# Side-chain swaps in a minibinder for a YopX domain protein

The target is a YopX protein domain-containing protein.

Target sequence: MQAGKYYVGDLCYVLNDRWDEVCDLIIVDHKCLDGEFELKDGTRFAIYGTKWGDGVYRDQHGNGYPVDSGSIGCVLVEDITEGELDDGLGNIFDFKESFTTDSDDGIIQIGDVEIDTRGESDDEEDYDEYFDEEE

Starting minibinder: GREELKREAKKLAEILKKTDDSKEIYRTVIKVKLILSKLGLIDSFKKFDDVEDWQEQKEIAINIVLN

Computed backbone of the complex, before any changes:
């Protein structure tokens, strides 16, 4: 992906006006393809499926990524139709140099941004409801 | 406007009732979800969370919009 200012998150919020074309590129049978794609107007995007579909995922910095299309990706802010960026629930990053995108077992890498979609939280309670008294 | 969003959501739900094509289901469900979000119907919108199966999402969308 070229250097620039990107929206990172679920693309269904910010490419809503071109969502049919996005789906034409990424849907094969009953699966979403992962990778980098280009719309007819020259807009490039990357997109990767999450491990558990919809939900809220987090990057290594604790930024949140709400997901409603079961995917997370990136697209240049300048390629987002005016007004649709405000509907975006992801985050904005300025990548100073060209970067790669990838996914491995639900860990989505967008440049130096890592979004682990394998689990929502490791905050399993360290308490059961049944709890012995401490001395 | 709000009435245009409701009318579009109903049209999309009618499309969902007629299709078994996975691509059409996926893209149409997402359009319905975004309309529900713009209408502020948060409880309805949350019914899709943790539902991975596109056929189940289709049924949820139809039920919310058409009863």
């Amino acid at each position: 992906m070229q250097a620039g200012k990107y929206y990172v998150g679920d693309l269904c919020y910010v490419l809503n006006d071109r969502w049919d074309e996005v789906c034409d590129l990424i849907i094969v049978d009953h699966k979403c393809l992962d990778g980098e794609f280009e719309l007819k107007d020259g807009t490039r995007f990357a997109i990767y499926g999450t491990k558990w579909g919809d939900g809220v995922y987090r990057d290594q910095h604790g930024n949140g990524y709400p997901v409603d299309s079961g995917s997370i990706g990136c697209v240049l802010v300048e390629d987002i139709t005016e007004g649709e960026l405000d509907d975006g629930l992801g985050n904005i990053f300025d990548f100073k140099e060209s970067f790669t995108t990838d996914s491995d077992d639900g860990i989505i890498q967008i440049g130096d941004v890592e979004i682990d979609t394998r689990g929502e939280s490791d905050d399993e309670e360290d308490y059961d409801e049944y709890f012995d008294e401490e001395e | 406007g709000r009435e245009e969003l409701k009318r579009e959501a109903k049209k999309l739900a009618e499309i969902l009732k007629k299709t078994d094509d996975s691509k059409e289901i996926y893209r149409t469900v997402i359009k319905v979800k975004l309309i529900l979000s713009k209408l502020g119907l948060i409880d309805s919108f949350k019914k899709f969370d943790d539902v991975e199966d596109w056929q189940e999402q289709k049924e949820i969308a139809i039920n919310i919009v058409l009863n």

All structures and binding outcomes here are computed predictions, and none has been measured.

## The interface rim and the binder's second helix

Round 1. Does the binder swap Phe48Leu improve recognition of the target?

Result: No, predicted recognition worsens. Phe48, in the binder's third helix, only grazes target Asp54, yet the leucine variant cannot be placed reliably on the target. So faint a contact does not explain the loss. The starting sequence remains the working design, the best so far and the basis for the next swap.

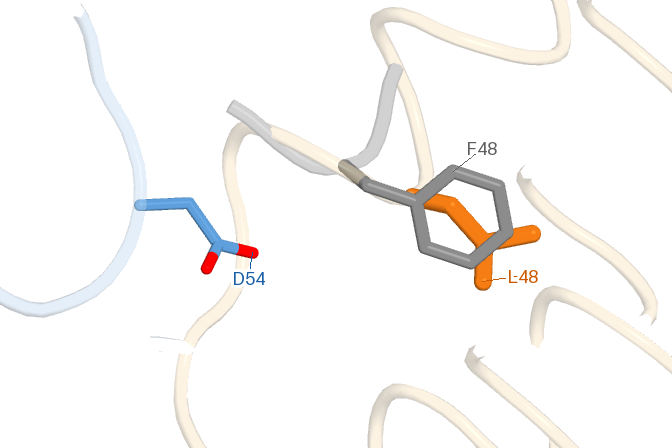
Phe48Leu beside target Asp54, with the old side chain in gray, the new one in orange and the target in blue. Only one of the repeated predictions is pictured each time, with dashes for its possible hydrogen bonds; only those that persist from model to model count as bonds in the text.

Round 2. Does the Tyr26Met variant hold on to the target more tightly?

Result: Seemingly not; its modelled grip loosens. From the second helix, Tyr26 nestles among target Trp19, Cys23, Ile27, Cys32 and Ser69, and hydrogen-bonds to the Ser69 backbone. With methionine, no dependable binding arrangement emerges. A flexible chain probably cannot replace the broad ring and its hydroxyl, and Tyr26 stays.

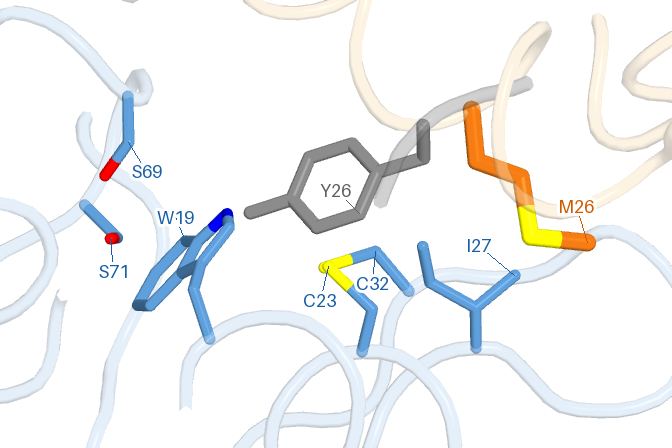
Tyr26Met among target Trp19, Cys23, Ile27, Cys32 and Ser69.

Round 3. Does Glu52Gln damage the interface?

Result: No, binding is predicted to hold. Either side chain at this binder loop position only brushes target Lys51 and Trp52, suggesting that the charge matters little. Elsewhere, binder Lys23 gains packing against target Asp24, while binder Arg27 leaves target Cys23. The swap is not kept.

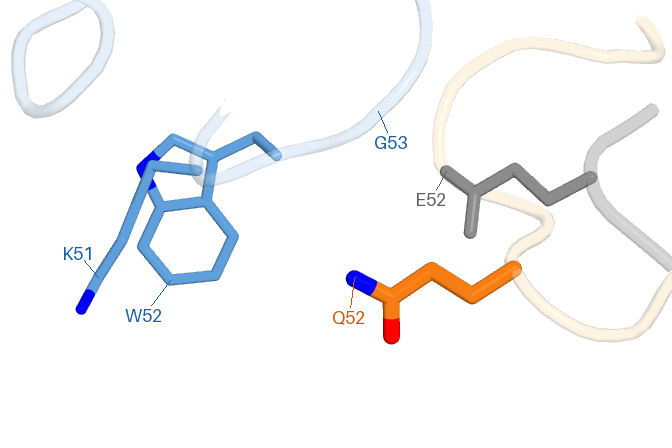
Glu52Gln near target Lys51, Trp52 and Gly53.

Round 4. Does Tyr26Lys/Glu52Leu leave the target bound more firmly than the working design does?

Result: No, less firmly, by prediction. The variant's position on the target is uncertain, so its contacts cannot be described. Putting a charged lysine into the largely nonpolar surroundings of Tyr26 is a plausible cause, though the loop swap came with it. Neither is carried forward.

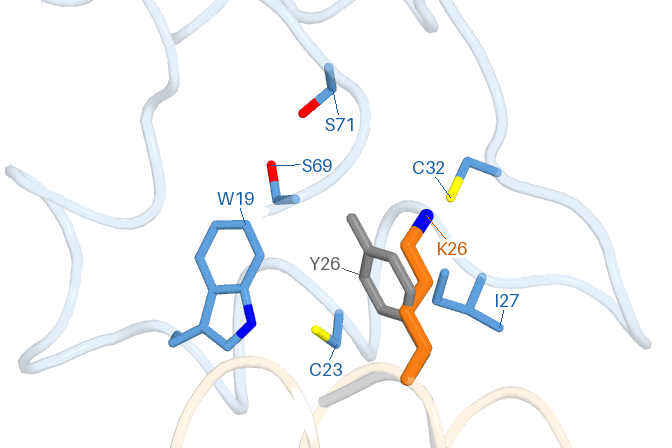
Tyr26Lys laid onto the earlier design's pose, with target Trp19, Cys23, Ile27, Cys32 and Ser69.

Round 5. How does Leu34Ile alter the interaction with the target?

Result: It leaves the computed interaction about the same. Leu34, in the second helix, lies against target Cys12, Tyr13 and Asn16. Isoleucine, similarly hydrophobic but branched closer to the backbone, keeps Cys12 and Tyr13, so the Asn16 contact seems dispensable. The working design retains leucine.

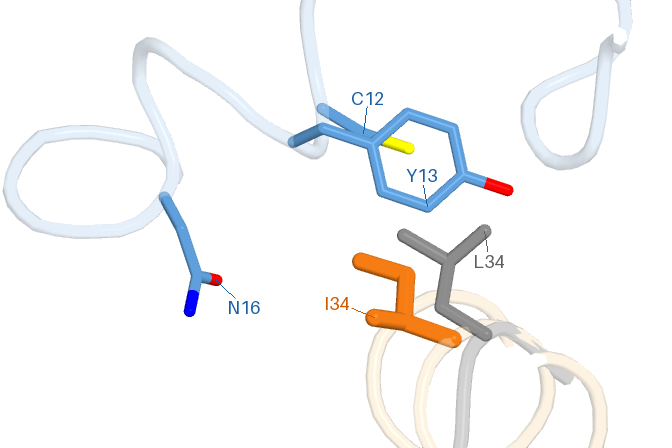
Leu34Ile with target Cys12, Tyr13 and Asn16, the old binder laid onto the new pose.

## Around target Asp54 and Asp68

Round 6. Is Ser37Arg/Phe48Tyr an upgrade?

Result: Yes, a predicted upgrade. Ser37, in the second helix, has no lasting partner, whereas the long, positive arginine forms salt bridges with target Asp68 and Glu124 and rests against Leu89. Tyr48 gives up the old ring's faint touch on target Asp54, and binder Lys23 gains packing with target Cys23 and Asp24. Arginine suits this acidic patch, although neither swap is tested alone. Both enter the working design.

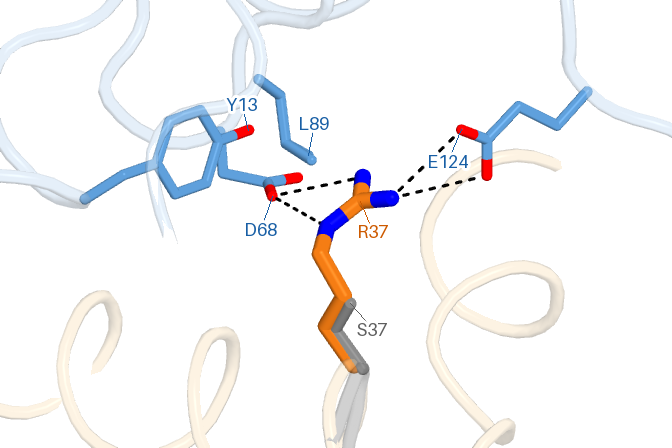
Ser37Arg with target Tyr13, Asp68, Leu89 and Glu124, the old binder laid onto the new pose.

Round 7. Does Lys33Asn confer better recognition of the target?

Result: No, predicted recognition worsens sharply. Lys33, a helical turn from Arg37, forms a salt bridge with target Asp54, lies along Asp68 and hydrogen-bonds to that residue's backbone. The asparagine variant has no trustworthy placement. A short, neutral amide presumably cannot link these acidic residues, and lysine stays.

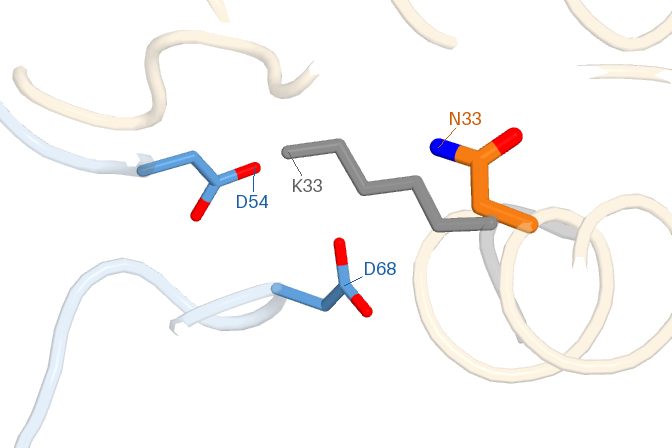
Lys33Asn with target Asp54 and Asp68.

## The binder's loop and the patch around target Ile27

Round 8. Does the Asp50Gly/Glu52Leu variant grip the target more tightly?

Result: Seemingly yes; the modelled grip tightens. Neither aspartate nor glycine at loop position 50 engages the target steadily. Glu52 by now leans on target Trp52; leucine loses that contact while binder Val51 picks it up. Shedding negative charge near an acidic target may help, as may glycine's backbone freedom, but the contacts do not settle it. Both swaps are kept.

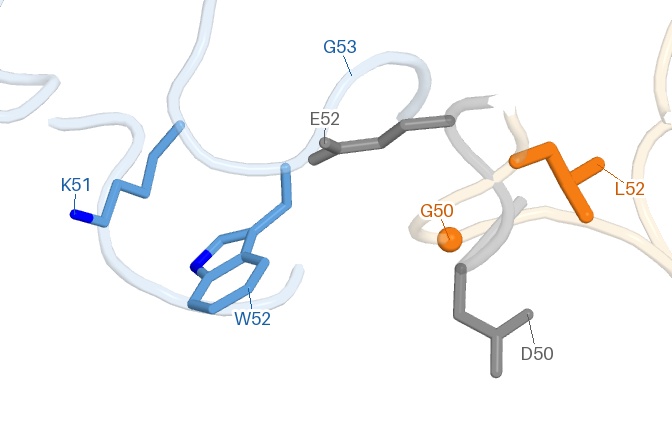
Asp50Gly/Glu52Leu near target Lys51, Trp52 and Gly53.

Round 9. Does Tyr26Pro/Ile64Gln harm the interface?

Result: Yes, binding is expected to suffer badly. Of tyrosine's target partners, proline keeps only Ile27. In the fourth helix, Gln64 loses isoleucine's glancing contact with target Phe131. The binder shifts, gaining a backbone hydrogen bond from Gly50 to target Asp54 but breaking the salt bridge from Lys23 to target Asp24. Proline probably both underfills the patch and strains the helix, though its effect is not isolated. Both swaps are dropped.

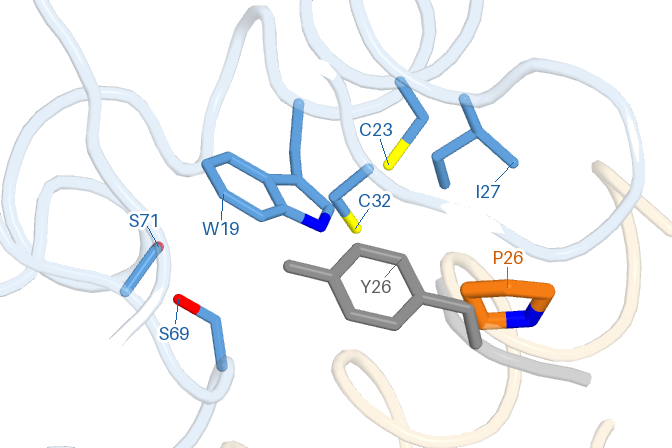
Tyr26Pro among target Trp19, Cys23, Ile27, Cys32 and Ser69.

Round 10. Is the target bound more firmly with Asp49Tyr?

Result: Yes, more firmly in the prediction. Loop residue Asp49 has no regular partner, while tyrosine lies across target Asp54, Gly55 and Val56. Binder Tyr48 now meets target Asp54, and binder Gly50 makes backbone-to-backbone hydrogen bonds with target Trp52 and Asp54. Trading an acid for a ring appears to seat the loop against this stretch.

There are costs: binder Lys31 loses its salt bridge to target Asp20, and binder Leu34 parts from target Cys12 and Asn16. Tyr49 joins the working design.

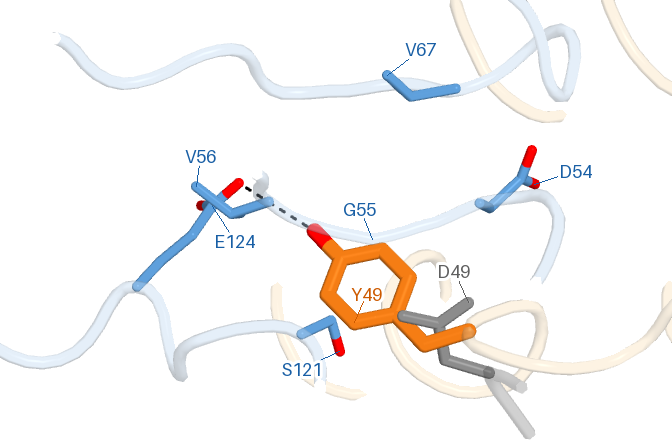
Asp49Tyr with target residues including Asp54, Gly55 and Val56.

Round 11. How does Trp54Phe change the interaction?

Result: The predicted interaction is essentially unaltered. Trp54, in the fourth helix, covers target Ile27, His30, Lys31 and Cys32, and the smaller ring still reaches Ile27 and His30. Binder Lys23 adds packing with target Cys23 and Asp24, and binder Lys46 hydrogen-bonds to the backbone of target Glu124, perhaps making up the difference. Tryptophan stays.

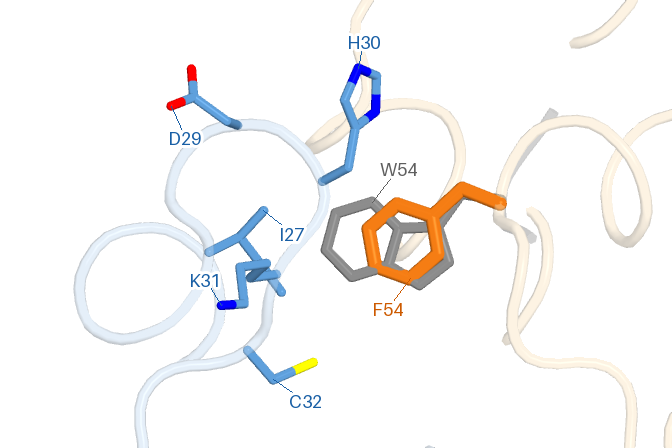
Trp54Phe beside target Ile27, His30, Lys31 and Cys32.

Round 12. Is Trp54Ser an upgrade?

Result: No, a predicted downgrade. Serine keeps none of tryptophan's contacts. The binder moves, and its Tyr26 loses target Cys32, although its Arg27 gains a hydrogen bond to the backbone of target Asp20. Since phenylalanine is tolerated, this site seems to need a bulky, nonpolar face. The swap is set aside.

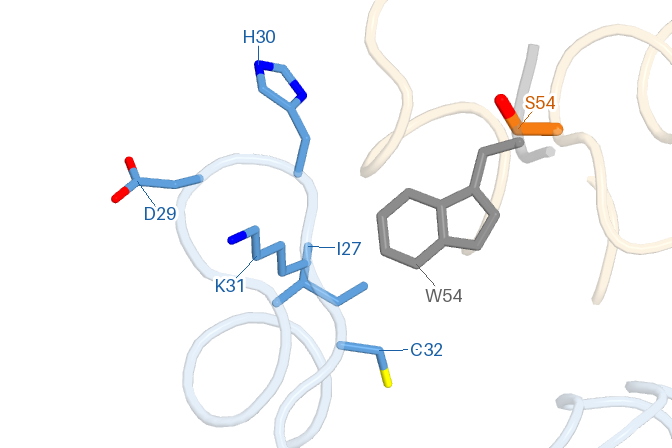
Trp54Ser beside target Ile27, His30, Lys31 and Cys32.

## The second and third helices and the target's acidic tail

Round 13. Does Phe45Leu improve recognition of the target?

Result: Yes, computed recognition improves. Phe45, in the third helix, rests on target Glu124. Leucine only skims target Asp68, and binder Ile42 takes over at Glu124. Binder Tyr26 loses its packing with target Ser69 but keeps the hydrogen bond, while binder Gly50 loses its bond to target Asp54. A smaller side chain may let the helix settle better, though these mixed changes offer no clear explanation. Leu45 is carried forward.

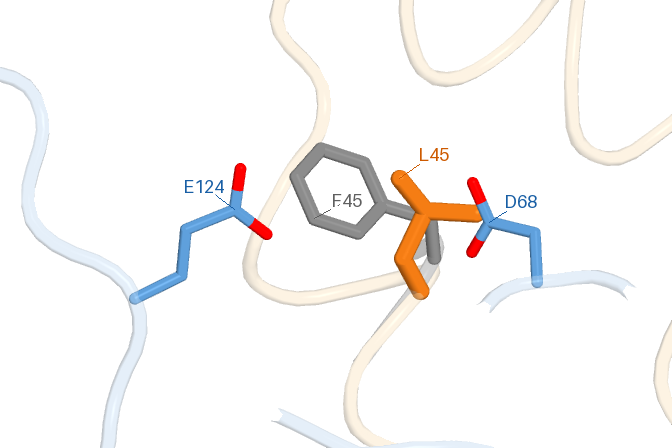
Phe45Leu with target Asp68 and Glu124.

Round 14. Does the Tyr26Phe/Arg37Met variant hold the target more tightly?

Result: Seemingly not; its predicted grip loosens greatly. Phenylalanine preserves the ring's packing but lacks the hydroxyl for bonding to the backbone of target Ser69. Methionine touches target Tyr13, giving up Leu89 and the salt bridges to Asp68 and Glu124. The binder shifts, regaining contacts from Lys31 to target Asp20 and Leu34 to target Cys12, while its Ile42 leaves Glu124. Each swap removes polar contacts, so either or both could be responsible. Neither is kept.

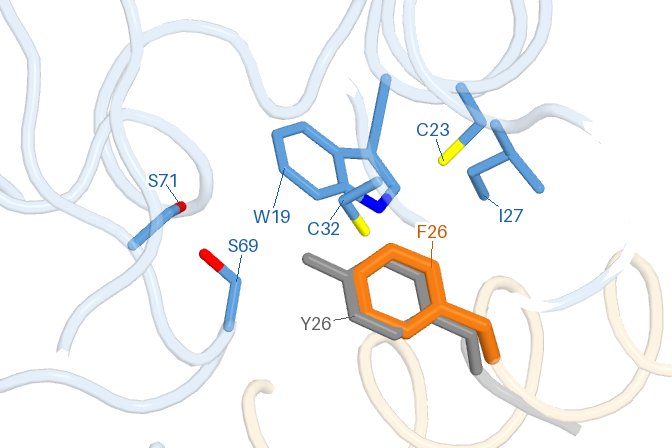
Tyr26Phe among target Trp19, Cys23, Ile27, Cys32 and Ser69.

Round 15. Does Lys46Tyr damage the interface?

Result: Yes, modelled binding suffers severely. Lys46, in the third helix, forms a salt bridge with target Asp123, whereas tyrosine hardly reaches target Asp54. The binder repositions: its Arg37 and Ile42 lose target Glu124, and its Tyr48 loses Asp54. Contacts with target Asp20 and Cys12 return without rescuing it. The positive charge probably helps secure the acidic tail, and Lys46 stays.

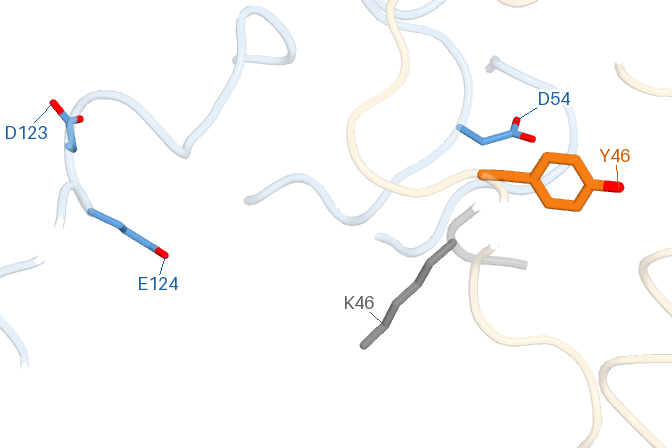
Lys46Tyr with target Asp54, Asp123 and Glu124.

## Along target Trp52 and Asp54

Round 16. Does Leu52Ser leave the target more firmly bound?

Result: No, it is predicted to be held less firmly. In the working design, loop residue Leu52 now sits against target Trp52. Small, polar serine makes no lasting contact, so lost hydrophobic packing on that ring is the likely cause. Leucine is retained.

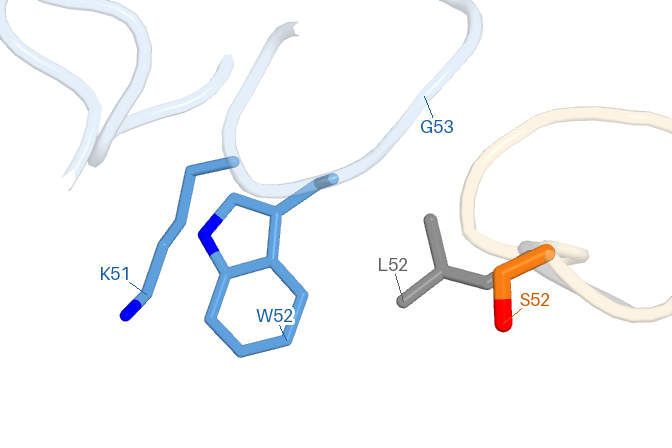
Leu52Ser near target Lys51, Trp52 and Gly53.

Round 17. How does Lys33Arg affect the interaction?

Result: The computed interaction is greatly diminished. Arginine keeps lysine's salt bridge to target Asp54, along with the packing and backbone hydrogen bond at Asp68. The binder even adds contacts with target Asp20, Cys12 and Glu124. The contacts do not explain this result, though arginine's broader tip may fit less comfortably. Lys33 stays.

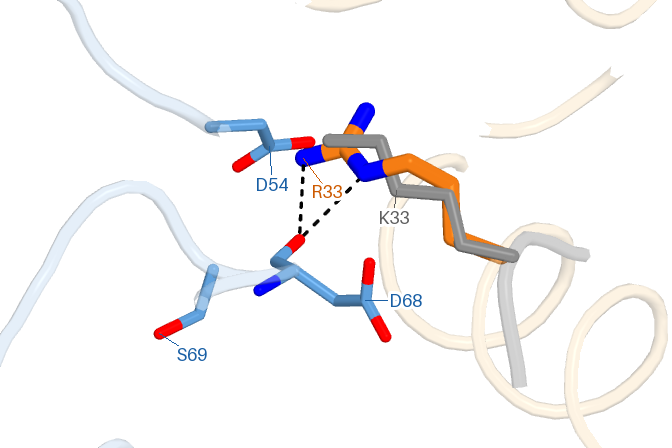
Lys33Arg with target Asp54, Asp68 and Ser69.

## What this target wants from a binder

The best design overall is the round 13 variant, which carries Ser37Arg/Phe45Leu/Phe48Tyr/Asp49Tyr/Asp50Gly/Glu52Leu. It is predicted to bind far better than the start, and its interface is modelled with confidence.

Final sequence: GREELKREAKKLAEILKKTDDSKEIYRTVIKVKLILRKLGLIDSLKKYYGVLDWQEQKEIAINIVLN

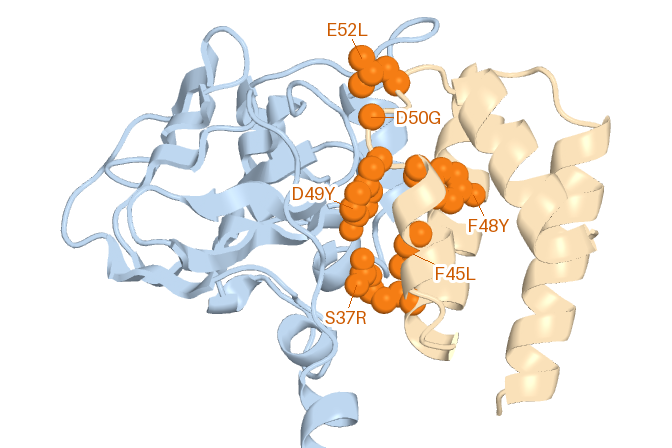
The whole final complex, with the target in pale blue, the binder in pale orange and the side chains that differ from the start as orange spheres.

The predictions favor aromatic binder residues around target Ile27: tyrosine at 26, which combines packing with a hydrogen bond, and tryptophan or phenylalanine at 54. Binder Ile30 and either leucine or isoleucine at 34 extend the nonpolar face toward target Cys12 and Tyr13.

Opposite the target's acids, they favor positive charge: Lys33 for target Asp54, Arg37 for Asp68 and Glu124, and Lys46 for Asp123. Binder Lys23 and Arg27, never varied, pair with target Asp24.

In the binder's loop, they favor Tyr49 along target Asp54 and Gly55, with Gly50 and Leu52 against target Trp52. Just before it, leucine beats phenylalanine at 45, while position 48 seems to prefer a ring.

The changes to avoid, on these predictions, are replacing Tyr26, shrinking position 52 or 54 to serine, and removing the positive charges that face the acidic tail. At position 33, even arginine is a poor substitute for lysine.